The target is the ribonuclease P protein component from bacteria.

Target sequence: MREYSFPKSHRIKKRRDYIELSKSGNRIQDRYFIVLYKKNQLLGSRLGITVSKKVGGAVNRNRLKRIIREAYRLNRKHLTEHIDINIIVKKLASNIQFEIVLPSLKTILDRACEKK

Starting minibinder sequence: SDEEMFERLYDIVYSTLQEQDEDPDESEAREIAEILLDLVKEMRNGNIDFDDIIDIFDAIFIDQ

Computed backbone of the complex, before any changes:
């Protein structure tokens, strides 16, 4: 049986959810990412990844989503709460590699879970 | 003034919603405009730049 893709229940899908994240004021950013997050009352954390067309073409945007999902998957075991997270990719991250994404997201997720 | 900026932001948000659907929700447009107004104030304080505001705005509207 083949390993499956990121489950749909772990994804933020509705505009209402993105509005609520943006209203919450919980924002952490660095030179590559803006991360919006909010504690949820669901059975697990949910991930959104925003890569606008200004960051790159469709192939590159899909590459960025894939490496960010993988970095999130490796770091999510450190999450101490169920949170909704939208990772917004800045233009400067257009050519970012997994080796930079992985530690960057670890630092961001650690900070998000430490805030009360 | 904040009132004039809100009205401009509301018009932009409402137009963006119209491009995506036939019948925009005015309450939703108001909420998004309030978010954008707060971000403009953070930009004035030097906490984010205009590109950050565009990125956050896009995140609300990009098809998921």
């Amino acid at each position: 049986m083949r390993e499956y893709s990121f489950p749909k229940s772990h994804r933020i899908k509705k505009r209402r959810d993105y509005i609520e994240l943006s209203k919450s004021g919980n924002r952490i950013q660095d030179r590559y990412f803006i991360v919006l997050y909010k504690k949820n009352q669901l059975l697990g954390s949910r991930l959104g990844i925003t890569v606008s067309k200004k960051v790159g073409g469709a192939v590159n945007r899909n590459r960025l989503k894939r490496i960010i999902r993988e970095a999130y998957r490796l770091n999510r075991k450190h999450l101490t709460e169920h949170i909704d997270i939208n990772i917004i990719v800045k233009k400067l991250a257009s050519n970012i590699q997994f080796e930079i994404v992985l530690p960057s997201l670890k630092t961001i997720l650690d900070r998000a879970c430490e805030k009360k | 003034s904040d009132e004039e900026m809100f009205e401009r932001l509301y018009d932009i948000v409402y137009s963006t919603l119209q491009e995506q659907d036939e019948d925009p929700d005015e309450s939703e447009a108001r909420e998004i405009a309030e978010i954008l107004l707060d971000l403009v104030k953070e930009m004035r304080n030097g906490n984010i730049d205009f590109d950050d505001i565009i990125d956050i705005f896009d995140a609300i509207f990009i098809d998921q």

All structures here are computed, and every effect on binding is an estimate from those models that has not been tested in the lab.

## Q64L

The binder ends in Gln64, a loop residue that rests against the target's Tyr18. Replacing it with leucine gives a mutant that underperforms the starting design in silico. Leu64 lies against the target's Arg15 instead, which suggests that this contact is a poor trade for the one with Tyr18. Gln64 stays.

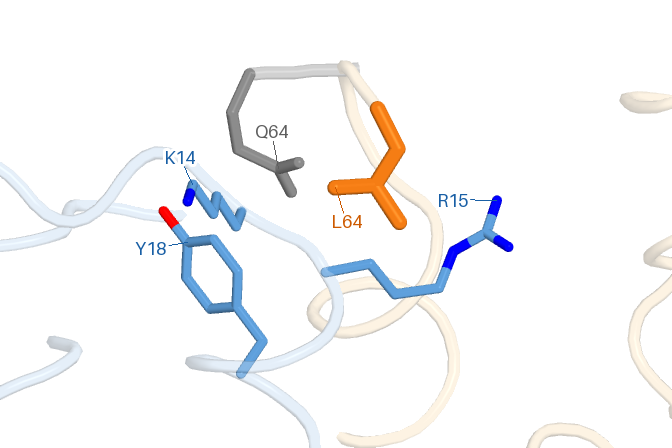
Q64L near the target's Lys14, Arg15 and Tyr18, with the old binder overlaid on the new pose, the old side chain gray, the new one orange and target residues blue. These views use one predicted model apiece and draw its polar contacts as dashes; the text follows the consensus of the predictions, so the two can differ.

## Q64I

Q64I exchanges the same glutamine, beside the target's Tyr18, for isoleucine. This mutant also underperforms in silico and is dropped. Ile64 only grazes the target's Ile49 and Lys65, although the binder's Phe61 gains contact with the target's Arg15. An aliphatic side chain, unable to form hydrogen bonds, seems ill suited to this end of the binder.

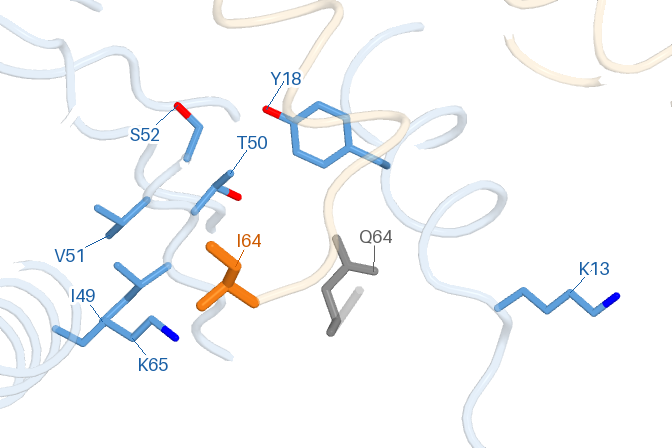
Q64I among target residues including Tyr18, Ile49 and Lys65.

## A59H

In the binder's third helix, Ala59 sits against the target's Thr50 and Ile88. With histidine in its place, the design underperforms in silico by a wide margin. His59 reaches the target's Tyr18, Leu36, Asn86 and Ile88 and hydrogen bonds to Ser22, so the contacts alone do not explain the loss. A bulky, polar ring may be costly to bury where a methyl group fits. Alanine remains.

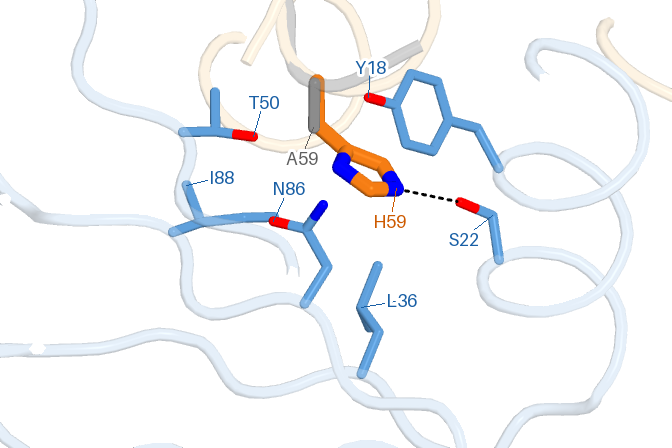
A59H with the target's Tyr18, Ser22, Leu36, Thr50, Asn86 and Ile88.

## E42Q

Glu42, in the binder's second helix, forms a salt bridge with the target's Arg27, and E42Q removes its charge while keeping its shape. In silico, the mutant is about level with the starting design. Gln42 hydrogen bonds to the same arginine, so a neutral polar partner appears to be enough. The substitution is not carried forward.

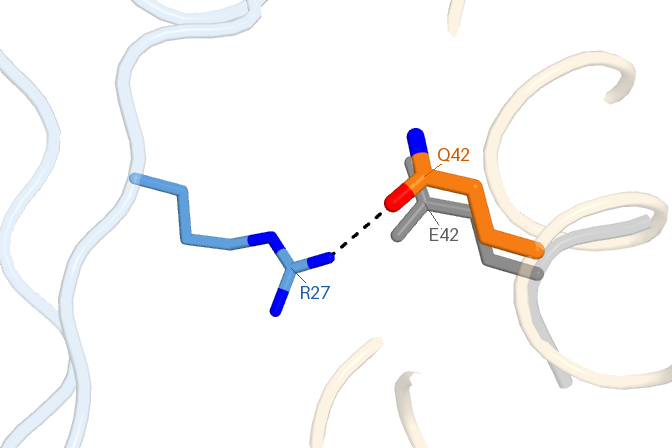
E42Q beside the target's Arg27.

## I60W

I60W puts tryptophan in place of the third helix's Ile60, which leans on the target's Arg15. The mutant underperforms severely in silico and is discarded.

Trp60 meets the target's Tyr18, Leu36, Asn86 and Ile88 and hydrogen bonds to Thr50, but the whole binder shifts. New contacts form elsewhere, while the binder's Asp52 loses its hold on the target's Gln29, Ile34 and Lys90. Making room for the large ring probably disrupts a better arrangement.

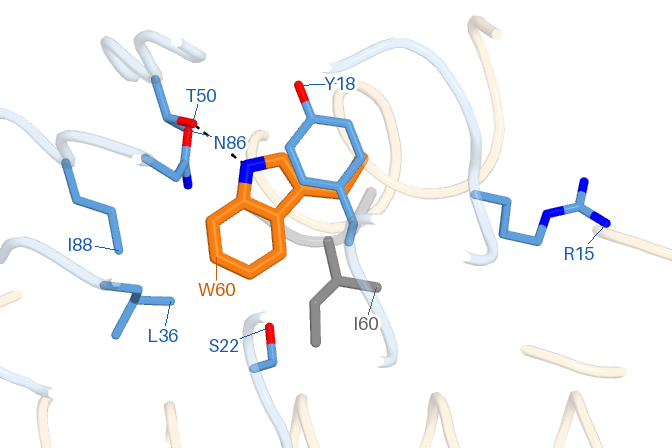
I60W with target residues including Arg15, Tyr18, Leu36, Thr50 and Ile88.

## Q20E

Gln20, in the binder's first helix, hydrogen bonds to the target's Arg15. Changing it to glutamate makes little difference in silico. The hydrogen bond becomes a salt bridge, the binder's Phe61 touches Arg15, and its Gln64 bonds to the backbone of the target's Ile49. The cost of pulling water away from a charged group may offset the added attraction. Gln20 is retained.

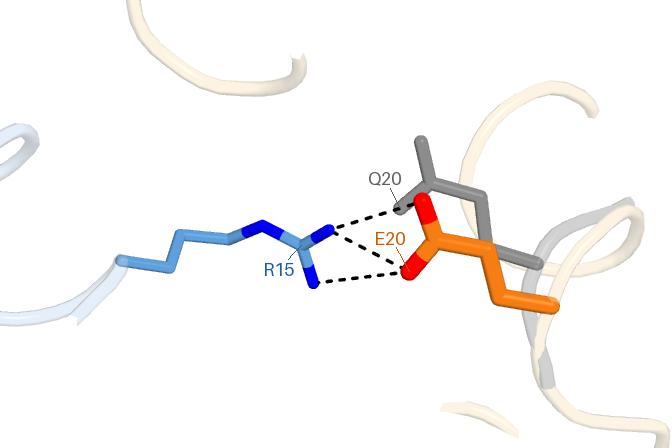
Q20E next to the target's Arg15.

## A59S

A59S adds a hydroxyl to the binder's Ala59, the residue facing the target's Thr50 and Ile88. This mutant outperforms the starting design in silico and becomes the running best.

Ser59 keeps those contacts and adds a hydrogen bond to the target's Asn86. The binder's Phe61 also meets the target's Arg15, though that happens in earlier mutants without a net benefit. The likelier explanation is that serine supplies a polar partner without histidine's bulk.

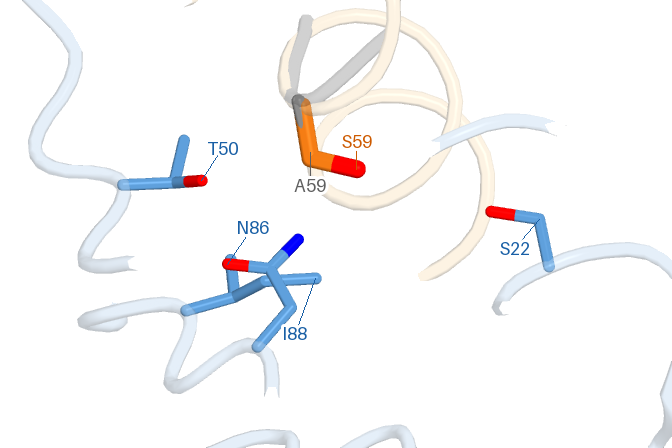
A59S with the target's Ser22, Thr50, Asn86 and Ile88.

## I54M

The binder's Ile54 lies in the third helix and has no lasting contact with the target. Methionine here roughly matches the running best in silico. Met54 does not engage the target either, which may explain the indifference, even though the binder's Ile48 now touches the target's Arg27. The design keeps isoleucine.

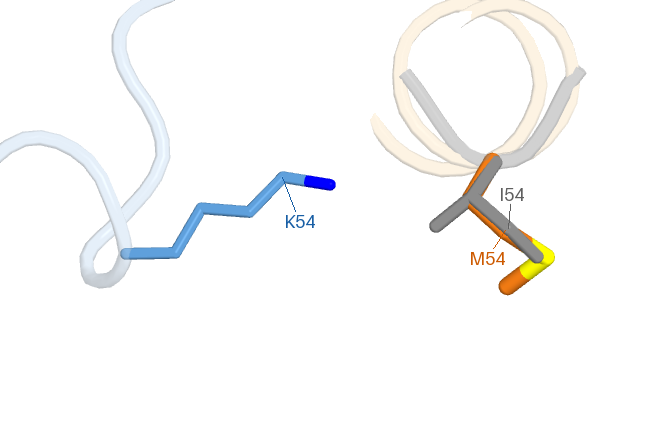
The binder's I54M substitution, shown with the target's Lys54.

## Q64H

In the running best, Gln64 hydrogen bonds to the backbone of the target's Ile49. Swapping it for histidine yields a mutant that outperforms in silico, so Q64H joins A59S.

His64 rests against the target's Tyr18 and hydrogen bonds to Thr50. Histidine probably suits this site because it offers both a flat ring for the tyrosine and nitrogens for hydrogen bonding, neither of which leucine or isoleucine can provide.

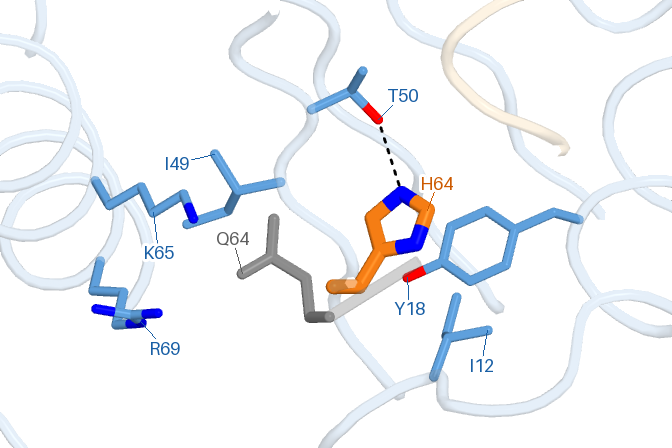
Q64H among target residues including Tyr18, Ile49 and Thr50.

## L17D

Leu17, in the binder's first helix, lies against the target's Arg15, and L17D makes it acidic. The result underperforms the running best in silico and is set aside. Asp17 forms a salt bridge with Arg15, as does the binder's Glu22, but the binder's Asp21 loses its own. The acids may be competing for one arginine, while leucine's nonpolar contact is given up.

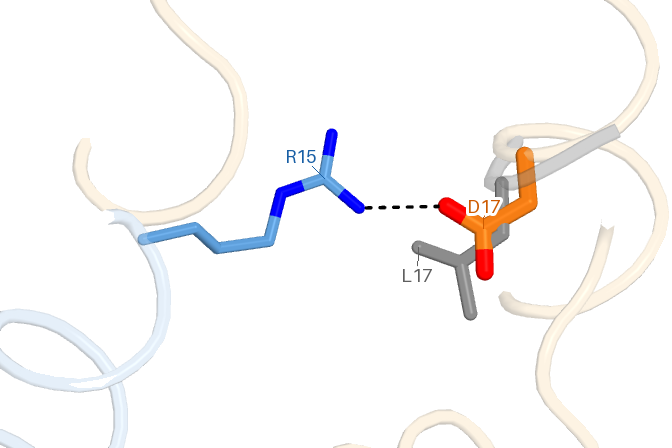
L17D beside the target's Arg15.

## N45K, D55A, S59A and H64Q

This mutant combines N45K and D55A with the reversions S59A and H64Q. Beforehand, the binder's Asn45 has no stable target contact, and its Asp55 pairs with the target's Lys54 and touches Ile88. Ser59 and His64 hydrogen bond to the target's Asn86 and Thr50, respectively. Together, the substitutions underperform in silico, and none is kept.

Those hydrogen bonds and the salt bridge disappear. Ala55 only skims the target's Ile34 and Ile88, Gln64 leaves Tyr18 to brush the target's Arg11 and Lys65, and Lys45 finds no partner. The binder's Ile60 also loses the target's Ile19. Undoing two earlier gains is a plausible cause, but the effects cannot be separated.

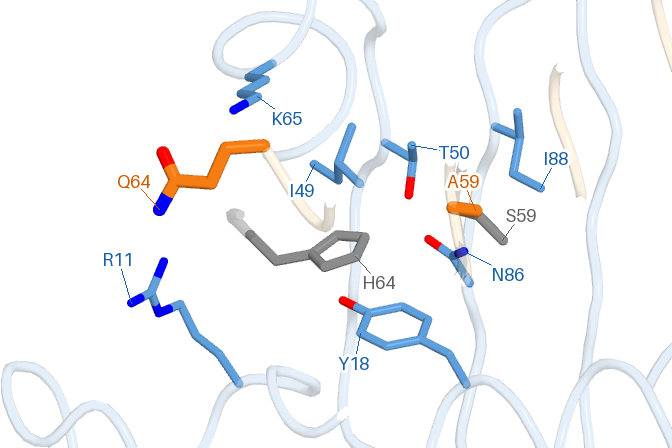
S59A and H64Q with target residues including Arg11, Tyr18, Thr50, Lys65 and Asn86.

## S27N, D55L, D58A and I62M

Here S27N, D55L, D58A and I62M arrive together. In the running best, Ser27 makes no lasting target contact, Asp55 engages the target's Lys54 and Ile88, Asp58 grazes the target's Ser52, and Ile62 rests on that same serine. In silico, the combination outperforms the running best, and all four substitutions are carried forward.

Leu55 gives up the salt bridge and settles against the target's Ile34, Ile88 and Lys90, while Met62 spans the target's Thr50 and Ser52. Asn27 and Ala58 have no steady partners, and the binder's Ile48 gains contact with the target's Arg27. Broader nonpolar contact with the target's strands may explain the gain, though no single substitution can be credited.

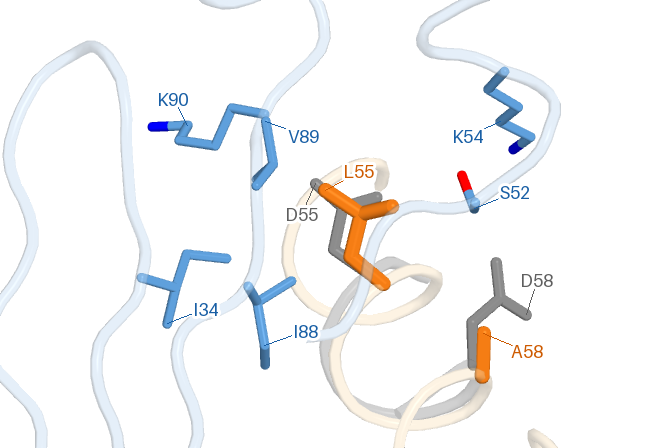
D55L and D58A with target residues including Ile34, Ser52, Lys54, Ile88 and Lys90.

## L17N

L17N replaces the binder's Leu17, still against the target's Arg15, with a neutral polar residue. The mutant underperforms in silico, so leucine stays. Asn17 hardly reaches the arginine, and the binder's Asp21 again loses its salt bridge. The binder's His64 still touches the target's Thr50 but no longer hydrogen bonds to it. As with aspartate, a short polar side chain seems to unsettle the arrangement around Arg15.

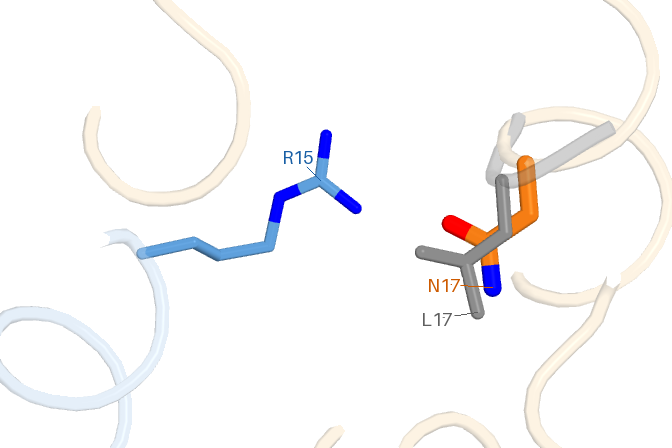
L17N near the target's Arg15.

## L17I

L17I trades that leucine beside the target's Arg15 for its isomer, isoleucine. The two designs perform about equally in silico, and the running best is unchanged. Ile17 makes only glancing contact with Arg15, much like asparagine, yet the binder's Asp21 keeps its salt bridge. Hydrophobic character here may matter more for supporting neighbors than for touching the arginine directly.

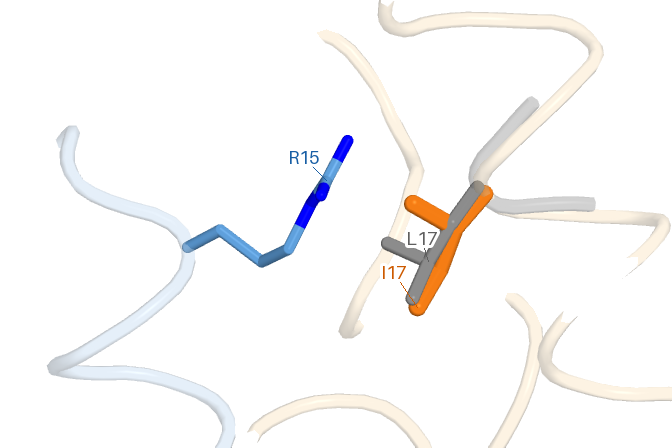
L17I alongside the target's Arg15.

## E31M

Glu31, in the binder's second helix, forms salt bridges with the target's Arg16 and Lys23 but also sits near the like-charged Glu20 of the target. With methionine there, the design underperforms in silico. Met31 touches the target's Ile19 and forms no salt bridges. Their loss apparently outweighs any relief from repulsion, and glutamate is retained.

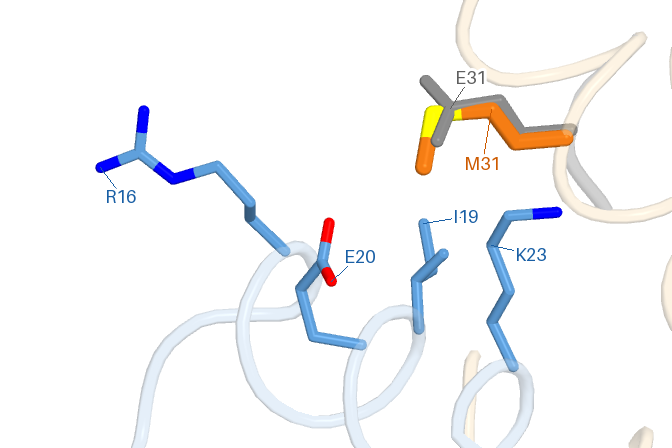
E31M with the target's Arg16, Ile19, Glu20 and Lys23.

## E31W

E31W puts a large aromatic ring in place of the glutamate that bridges the target's Arg16 and Lys23. It too underperforms in silico and is not adopted. Trp31 spreads across the target's Arg16, Ile19 and Glu20, but covering more surface does not seem to replace the charge pairing.

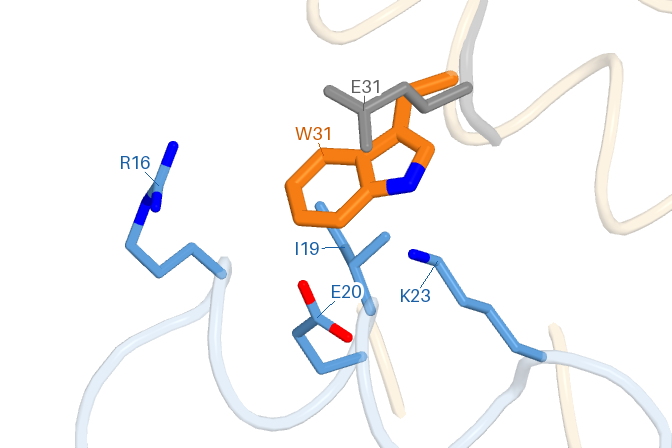
E31W among the target's Arg16, Ile19, Glu20 and Lys23.

## What the predictions favor

The best design overall carries S27N, D55L, D58A, A59S, I62M and Q64H. It far outperforms the starting design in silico, and its interface is predicted with confidence.

Final sequence: SDEEMFERLYDIVYSTLQEQDEDPDENEAREIAEILLDLVKEMRNGNIDFDDIILIFASIFMDH

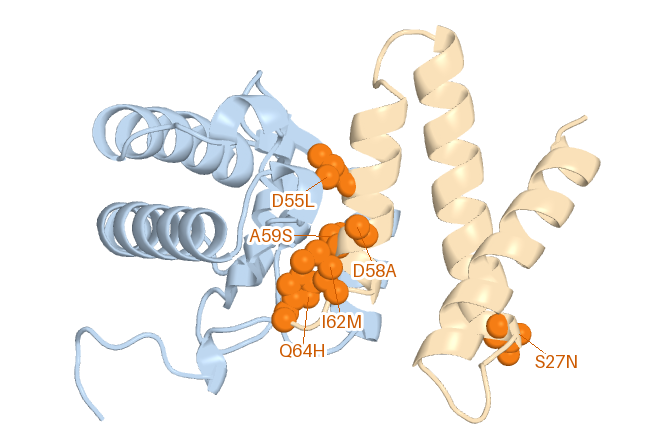
The final complex, with the target pale blue, the binder pale orange and side chains that differ from the start as orange spheres.

Along the target's basic helix, the predictions favor acidic residues beside nonpolar ones. The binder's Asp21 and Glu28 pair with the target's Arg15, while its Ile32 and Ile35 cover the target's Ile19. Binder position 31 does better with glutamate, bridging the target's Arg16 and Lys23, than with methionine or tryptophan. Position 17 prefers leucine or isoleucine to short polar residues, and positions 20 and 42 accept either glutamine or glutamate.

Against the target's strands, the models favor a close fit. The binder's Asp52 links the target's Gln29 and Lys90, and its Leu55, Ile56 and Met62 supply nonpolar surface, though Leu55 and Met62 are supported only as part of a group. A small hydrogen-bonding serine suits binder position 59, facing the target's Asn86, and histidine suits position 64, by the target's Tyr18 and Thr50, where aliphatic residues fare worse. Above all, the predictions argue against bulky rings at binder positions 59 and 60, which touch more of the target yet bring the largest computed losses.